Nanobody substitutions against CutA

The target is the divalent-cation tolerance protein CutA from a Marinimicrobia bacterium.

Target sequence: MNPVIFFTTVENKRKAQSIGNHLVKNRLAACVNIISNIESIYHWKDQLQQDTEFLLMIKSDASKKENIQKIFDNYHPYDLPELIMVTIDDGSIEYLEWMKQNLSKEMDE

Starting nanobody, numbered sequentially along the chain: QGQLVESGGGLVQPGGSLRLSCADAGSSFRFSTMAWYRQAPGKERELVARIRSSGNTVYADFVKGRFTISRDNAKSTLYLQMNSLKPEDTAMYYCARRERYRGRIEIYWGQGTRVTVSA

Folding the sequences together gives this model.
């Protein structure tokens, strides 16, 4: 296993929950944390914007990236959704093993 | 921001084929969902097909496998291969670039290219 955290942001809680549920049910994430009310500051058409969003921390394996993109293609509301990856360099042996086991099981119905 | 220019329309007999192209002079083609819409006289503009930046595609039910949408990100060009054309496919065909990002939505339209299917 190559443990990672994927990140994405969405506009509302319902979309965040939908994406999180699909990822866990399909064994593409061992856990998804939804962090409410983040502030996003960025340029859009050369104008500074500020929005309130939801951040998803998707605890997973690097090999799942392509299939996570497929879930985003179907369920993420943005045309250019964030999908970035950060490697997990270390952690408790038991927690990382729990992740590995959950990512290896058969998909939920 | 950038201009969308369609080409490839024309007159064709039923059962024939056409390939539509849409060149995008803008810098955001690679990051946008691109689509073809059509509008017959007296009717509303309707989606024909769309393709996400990832390559994921959706087709209207009336396409029934006859049309194929594709994109070339290096050339900033969108295509629609239209096979087995029928008279009811006669319409003005529009290229569209959708930029939906963090609650912001803008849609840019081309001027259209005419497709006429008649004996």
């Amino acid at each position: 296993m190559n443990p990672v955290i994927f990140f994405t942001t969405v506009e509302n809680k319902r979309k965040a929950q939908s994406i999180g549920n699909h990822l866990v049910k399909n064994r593409l994430a061992a856990c998804v944390n939804i962090i409410s009310n983040i502030e996003s500051i960025y340029h859009w058409k050369d104008q500074l914007q500020q929005d309130t969003e939801f951040l998803l921390m998707i605890k997973s394996d690097a090999s799942k990236k392509e299939n996570i993109q497929k879930i985003f293609d179907n369920y993420h509301p943005y045309d250019l959704p964030e999908l970035i990856m950060v490697t997990i360099d270390d952690g408790s042996i038991e927690y990382l093993e729990w992740m590995k086991q959950n990512l290896s099981k058969e998909m939920d119905e | 921001q950038g201009q969308l220019v369609e080409s490839g329309g024309g007159l064709v007999q039923p059962g024939g084929s056409l390939r539509l192209s849409c060149a995008d002079a803008g810098s955001s083609f690679r990051f946008s969902t691109m689509a073809w819409y059509r509008q017959a006289p007296g009717k509303e503009r309707e989606l024909v097909a769309r393709i996400r930046s990832s390559g994921n595609t959706v087709y209207a039910d009336f396409v029934k496998g006859r049309f194929t949408i594709s994109r070339d990100n290096a050339k900033s060009t969108l295509y629609l291969q239209m096979n087995s054309l029928k008279p009811e496919d006669t319409a003005m065909y529009y290229c569209a670039r959708r930029e939906r990002y963090r609650g912001r939505i803008e849609i840019y339209w081309g001027q259209g290219t005419r497709v006429t299917v008649s004996a």

The structures and binding effects described here are model predictions, and experiments might show something different.

1. Problem: What does the substitution Gly103Tyr do in the binder's CDR3 loop? Solution: Predicted binding is reduced relative to the starting design, which serves as the reference until a mutant outperforms it. Glycine only grazes target Glu11 and Tyr78, and the mutant cannot be placed reliably. The loop may need glycine's small size or backbone flexibility here.

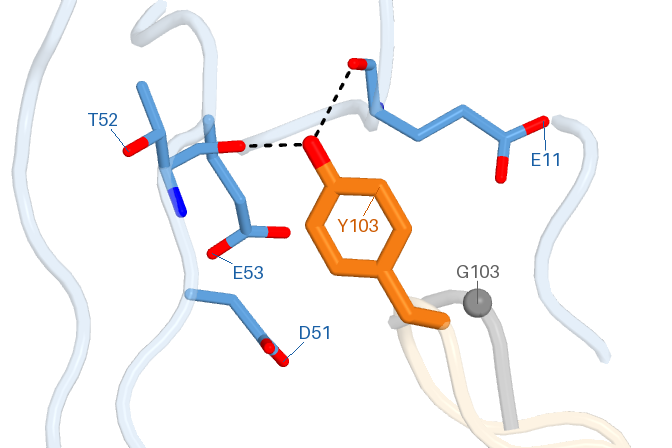
Gly103Tyr with target Glu11, Asp51, Thr52 and Glu53, showing the old residue in gray, the new in orange and the target's in blue. Here and below, any dashes link polar atoms that lie close in one sampled model; the text counts only contacts that most of the models share.

2. Problem: How does the binder fare with Arg104Gly in CDR3? Solution: It underperforms in silico. Arginine hydrogen-bonds to target Tyr42 and Gln49, rests against Trp44 and Gln49, and forms a salt bridge with Asp51. The mutant's binding geometry is uncertain, but glycine has no side chain to cover this patch, a likely cause of the loss.

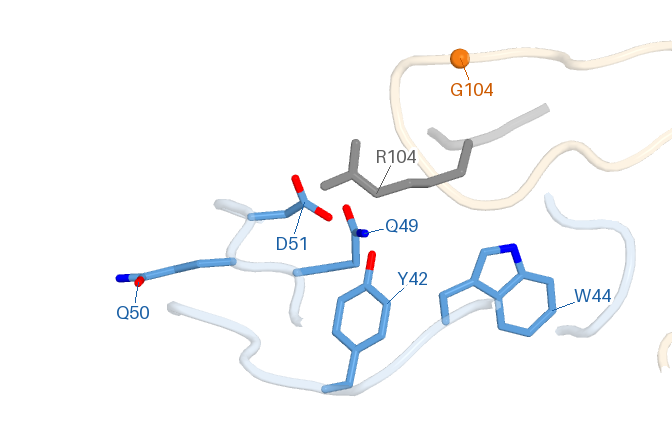
Arg104Gly beside target Tyr42, Trp44, Gln49 and Asp51.

3. Problem: What follows from pairing Arg52Ile in CDR2 with Arg100Lys in CDR3? Solution: The pair is expected to hurt. Binder Arg52 touches target Asp73 and hydrogen-bonds to the Tyr78 backbone. Binder Arg100 forms a salt bridge with target Glu11, lies against Pro77 and Asp79, and bonds to Asp79 through its backbone. No dependable arrangement emerges for the mutant, and neither substitution can be blamed alone.

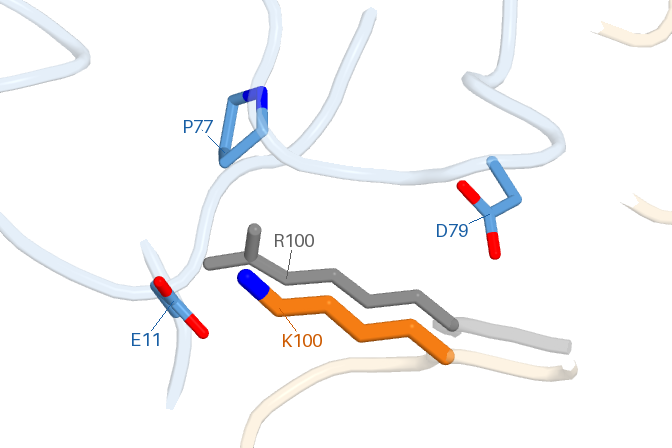
Arg100Lys with target Glu11, Pro77 and Asp79.

4. Problem: What is the effect of Arg52Thr in CDR2? Solution: Predicted binding is reduced. Threonine is short and neutral, so it probably cannot reproduce arginine's contact with target Asp73 while also reaching the Tyr78 backbone. This remains an inference, since the mutant's position on the target is unresolved.

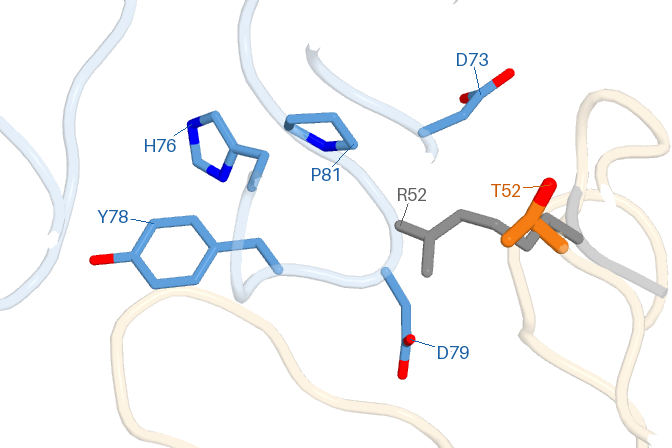
Arg52Thr near target Asp73, His76, Tyr78 and Asp79.

5. Problem: Does Arg102Glu in CDR3 help or hurt? Solution: It is expected to hurt. Arginine sits against target Tyr42, Glu53 and Tyr78, forming a salt bridge with Glu53. Although the mutant has no trustworthy placement, reversing the charge would plausibly turn that attraction into repulsion.

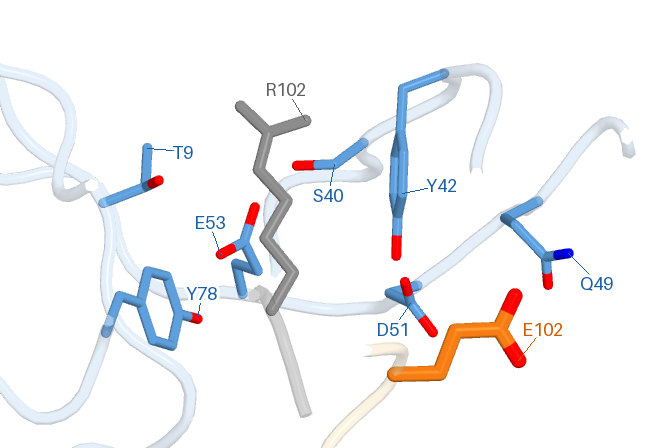
Arg102Glu laid onto the earlier design's pose, with target Tyr42, Asp51, Glu53 and Tyr78.

6. Problem: How does CDR3 respond to Arg102Phe together with Arg104Phe? Solution: The mutant underperforms in silico, and its bound arrangement is unclear. Phenylalanine rings might suit target Tyr42, Trp44 and Tyr78, but they cannot replace the arginines' salt bridges to Glu53 and Asp51 or hydrogen bonds to Tyr42 and Gln49. Each substitution's share of the loss is unknown.

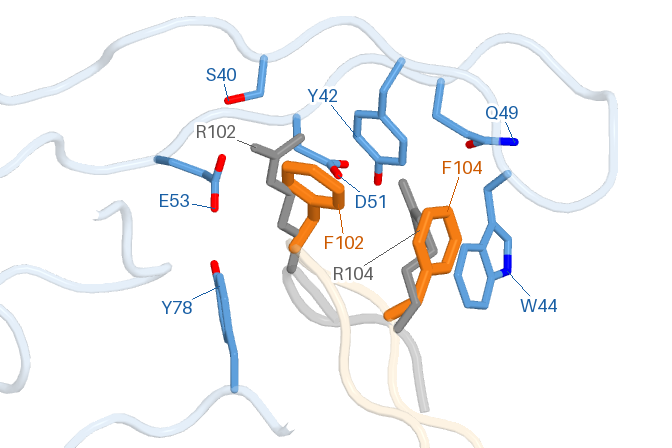
Arg102Phe and Arg104Phe among target Tyr42, Trp44, Asp51, Glu53 and Tyr78.

7. Problem: What happens when Tyr101Phe removes a hydroxyl from CDR3? Solution: Predicted binding is essentially unchanged, and the reference keeps tyrosine. Either ring nestles against target Tyr42, Trp44 and Leu80, suggesting that the ring matters more than the hydroxyl. Binder Arg102 gains a hydrogen bond to target Thr9 without evident overall benefit.

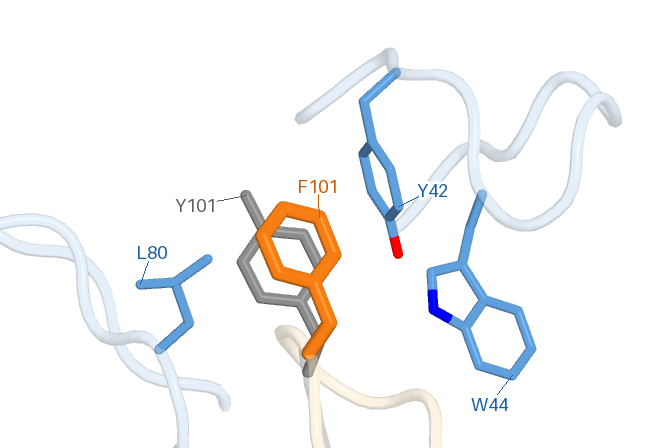
Tyr101Phe beside target Tyr42, Trp44 and Leu80.

8. Problem: What does Ile105Arg in CDR3 do? Solution: It is expected to help, and this mutant becomes the reference. Isoleucine makes no consistent contact with the target, whereas arginine forms a salt bridge with target Glu11. The longer, positive side chain appears to bring an idle position into the interface.

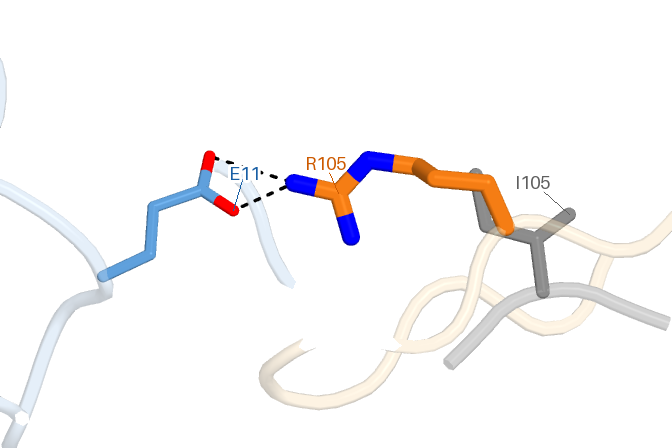
Ile105Arg with target Glu11.

9. Problem: How does Arg102Lys in CDR3 compare with the new reference? Solution: Predicted binding is improved, and lysine is carried forward. It preserves the contacts with target Tyr42, Glu53 and Tyr78, including the Glu53 salt bridge, and adds a hydrogen bond to Thr9. The backbone of binder Gly103 also gains a bond to target Asp51. Lysine's compact charged tip may fit this site better.

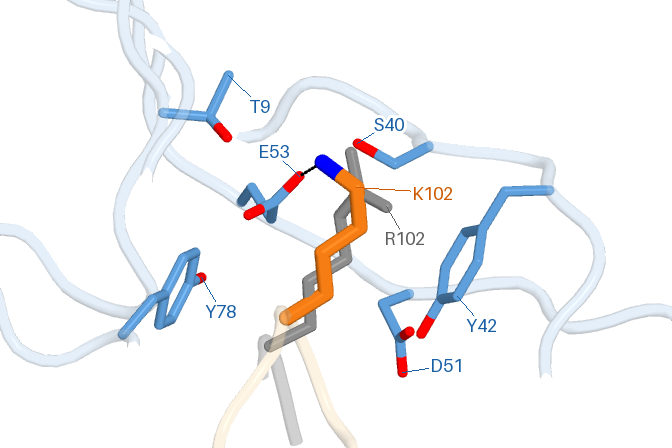
Arg102Lys among target Thr9, Tyr42, Asp51, Glu53 and Tyr78.

10. Problem: What comes of Arg104His in CDR3? Solution: The mutant outperforms the reference in silico and replaces it. By this stage, arginine has lost its earlier polar contacts and only leans on target Trp44. Histidine lies against Tyr42, Trp44 and Gln49 and hydrogen-bonds to Tyr42. A small polar ring seems well matched to this partly aromatic, partly polar patch.

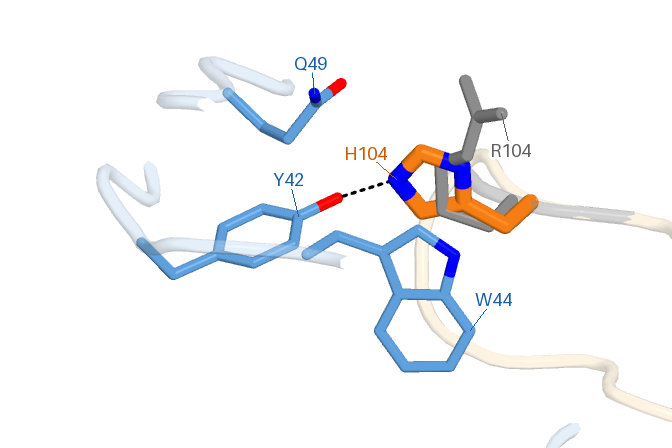
Arg104His beside target Tyr42, Trp44 and Gln49.

11. Problem: How does the binder fare with Arg100Leu in CDR3? Solution: Predicted binding is reduced. Leucine still touches target Asp79 and keeps the backbone hydrogen bonds to it, but loses the salt bridge that arginine now makes there and its bond to the Pro77 backbone. These polar interactions apparently outweigh a new contact between binder Tyr101 and target Tyr78.

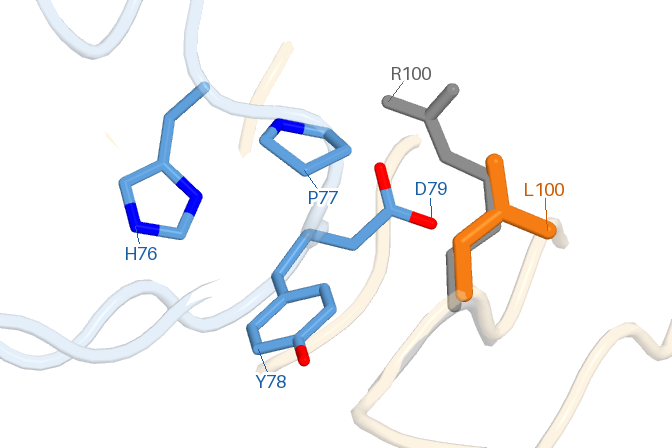
Arg100Leu with target His76, Pro77, Tyr78 and Asp79.

12. Problem: What is the joint effect of Arg100Tyr and His104Tyr in CDR3? Solution: They are expected to hurt. Binder Tyr100 retains only the backbone bonds to target Asp79, giving up the salt bridge and the Pro77 bond. Binder Tyr104 stays against target Trp44 but trades Tyr42 and Gln49 for contact and a hydrogen bond with Lys45. Binder Arg97 also approaches that lysine, a possible source of repulsion. This mutant cannot separate these effects.

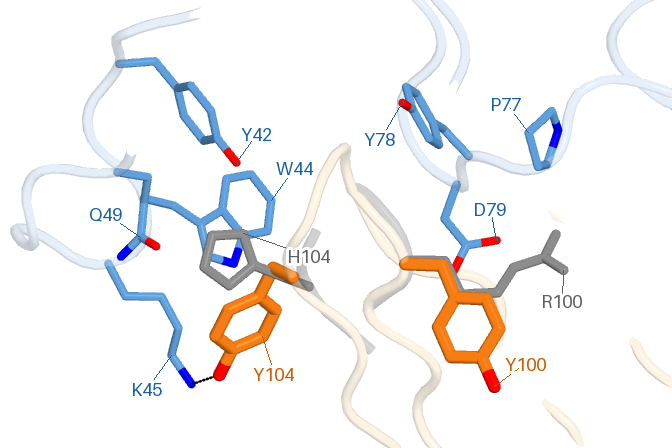
Arg100Tyr and His104Tyr with target Tyr42, Trp44, Lys45, Pro77 and Asp79.

13. Problem: What does Tyr101Phe do in the current CDR3 background? Solution: Predicted binding stays about the same, so tyrosine remains. The ring contacts with target Tyr42, Trp44 and Leu80 persist, and the hydroxyl again looks dispensable. Binder Glu99 loses contact with target Trp44, and binder Lys102 with target Tyr78, at no clear cost.

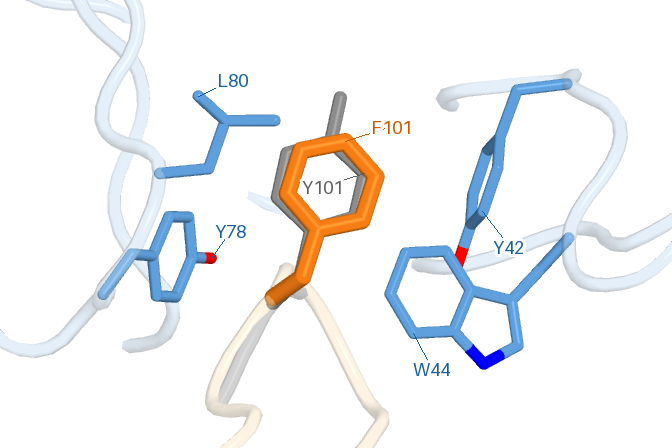
Tyr101Phe near target Tyr42, Trp44, Tyr78 and Leu80.

14. Problem: Does Arg52His in CDR2 help or hurt? Solution: It is expected to hurt. Histidine still touches target Asp73, but lacks arginine's current hydrogen bond to the Asp73 backbone and salt bridge with Asp79. Binder Glu99 also parts from target Trp44. Binder Asn56 gains a hydrogen bond to target Asp73 and binder Arg100 meets target Tyr78, apparently too little compensation.

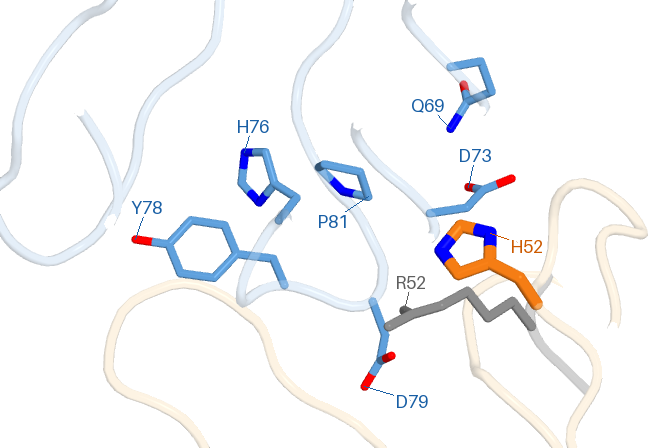
Arg52His beside target Gln69, Asp73, Tyr78 and Asp79.

15. Problem: What follows from pairing Arg52Leu with Ser53Thr in CDR2? Solution: Predicted binding is improved, and both substitutions enter the reference. Leucine rests against target Asp73, giving up arginine's hydrogen bond and salt bridge. Threonine hydrogen-bonds to the backbone of target Asp79, a residue that serine only brushes. That bond may offset the loss of arginine, but neither substitution is tested alone, so the credit belongs to the pair.

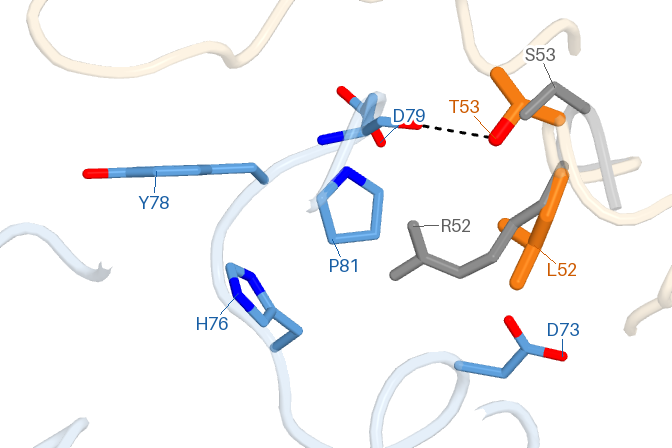
Arg52Leu and Ser53Thr with target Asp73, Tyr78, Asp79 and Pro81.

16. Problem: How does Arg100Asn in CDR3 compare with this reference? Solution: It underperforms by a wide margin in silico. Asparagine preserves the hydrogen bonds to target Pro77 and Asp79, but loses the Asp79 salt bridge and the close fit against Tyr78 and Asp79. Binder Lys102 also leaves target Ser40, and binder Gly103 loses its bond to target Asp51. Hydrogen bonding alone seems unable to replace arginine's length and charge.

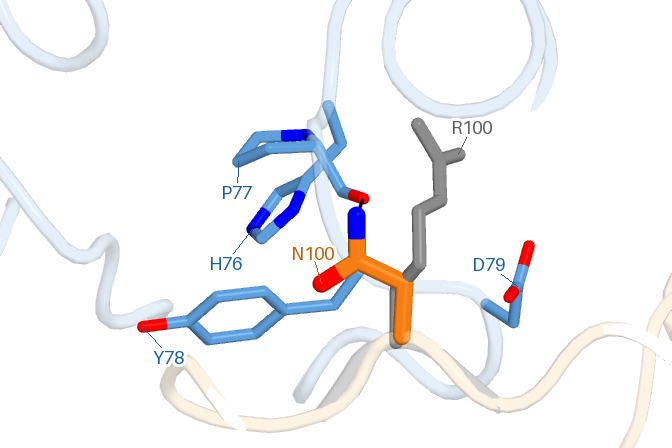
Arg100Asn near target His76, Pro77, Tyr78 and Asp79.

17. Problem: What is the effect of Ser54Asp in CDR2? Solution: Predicted binding is reduced. Serine touches target Gln69 and hydrogen-bonds to Asp73. Aspartate loses these interactions and brings its own negative charge close to Asp73, which probably repels it.

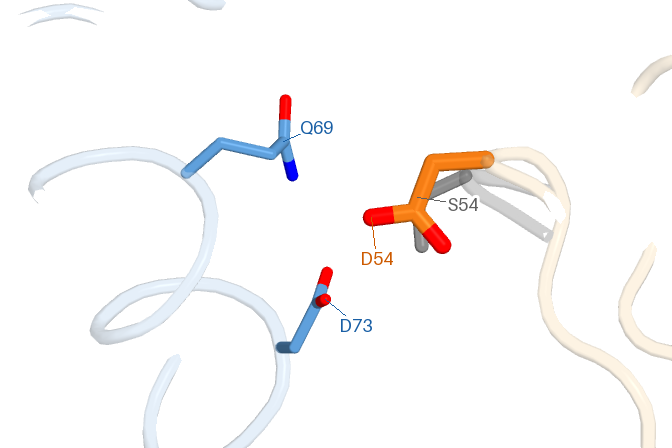
Ser54Asp with target Gln69 and Asp73.

18. Problem: What does Arg100Tyr in CDR3 do on its own? Solution: It is expected to hurt greatly. Tyrosine contacts only target Leu80, and all of arginine's interactions with Pro77, Tyr78 and Asp79 disappear, even the backbone bonds. A bulky neutral ring appears poorly suited to a site that offers a carboxylate and backbone oxygens.

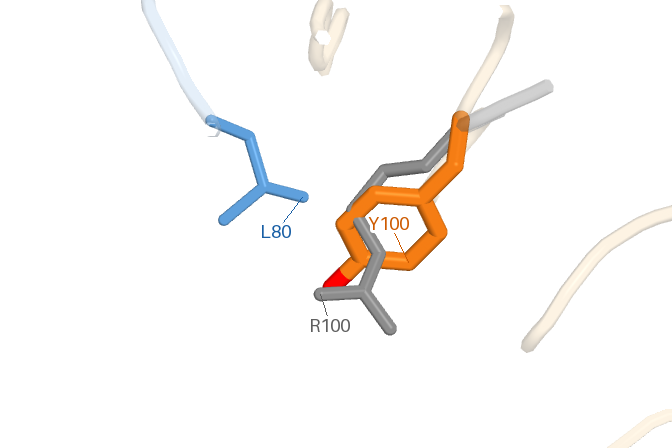
Arg100Tyr with target Leu80, the old binder laid onto the new pose.

19. Problem: How does the binder fare with Tyr101Glu in CDR3? Solution: Predicted binding is sharply reduced. Glutamate still touches target Trp44 and Leu80 and adds a hydrogen bond to the Leu80 backbone, but loses Tyr42. Binder Arg100 loses its salt bridge with target Asp79, and binder Lys102 its contact with target Ser40. Since phenylalanine is tolerated, the likely trouble is exchanging a ring for a charge in hydrophobic surroundings.

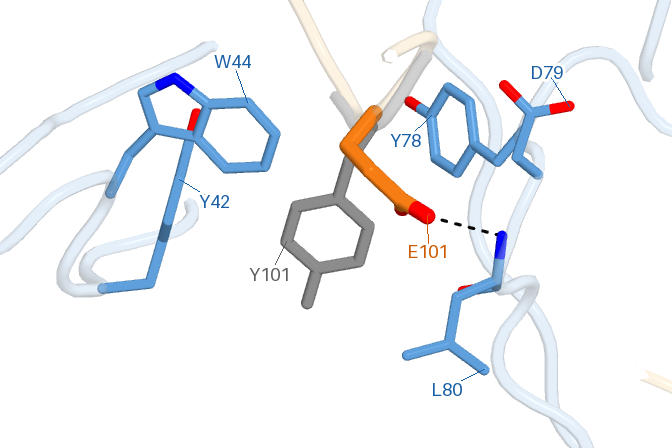
Tyr101Glu among target Tyr42, Trp44, Asp79 and Leu80.

The best design overall is mutant 15, which carries Arg52Leu, Ser53Thr, Arg102Lys, Arg104His and Ile105Arg. It far outperforms the starting nanobody in silico, and its interface is predicted with confidence.

Final sequence: QGQLVESGGGLVQPGGSLRLSCADAGSSFRFSTMAWYRQAPGKERELVARILTSGNTVYADFVKGRFTISRDNAKSTLYLQMNSLKPEDTAMYYCARRERYKGHREIYWGQGTRVTVSA

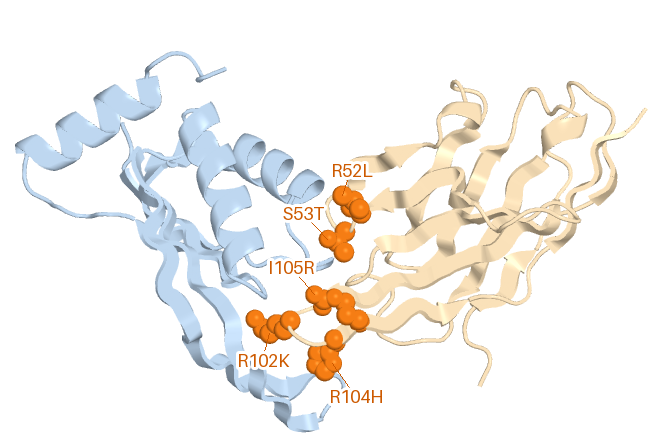
The whole final complex, with the target in pale blue, the binder in pale orange and side chains that differ from the start as orange spheres.

The predictions favor a CDR3 that sets positive charges against CutA's acidic residues and rings against its aromatic patch. Binder Arg100 meets target Asp79 with both side chain and backbone, binder Lys102 pairs with target Glu53, and binder Arg105 reaches target Glu11. Against target Tyr42 and Trp44, the preference is for tyrosine or phenylalanine at binder position 101 and histidine at 104, with glycine retained at 103.

In CDR2, the predictions favor Leu52 together with Thr53, and a neutral hydrogen-bond donor such as serine at 54, facing target Asp73. Supporting contacts, untested by substitution, join binder Phe31 to target Leu80, binder Thr33 and Arg98 to target Asp79, and binder Glu99 and Tyr108 to target Lys45.

The binder changes predicted to be worth avoiding are acidic residues at 54, 101 or 102, neutral replacements for Arg100, a bulky ring at 103, loss of the side chain at 104, and threonine or histidine alone in place of Arg52.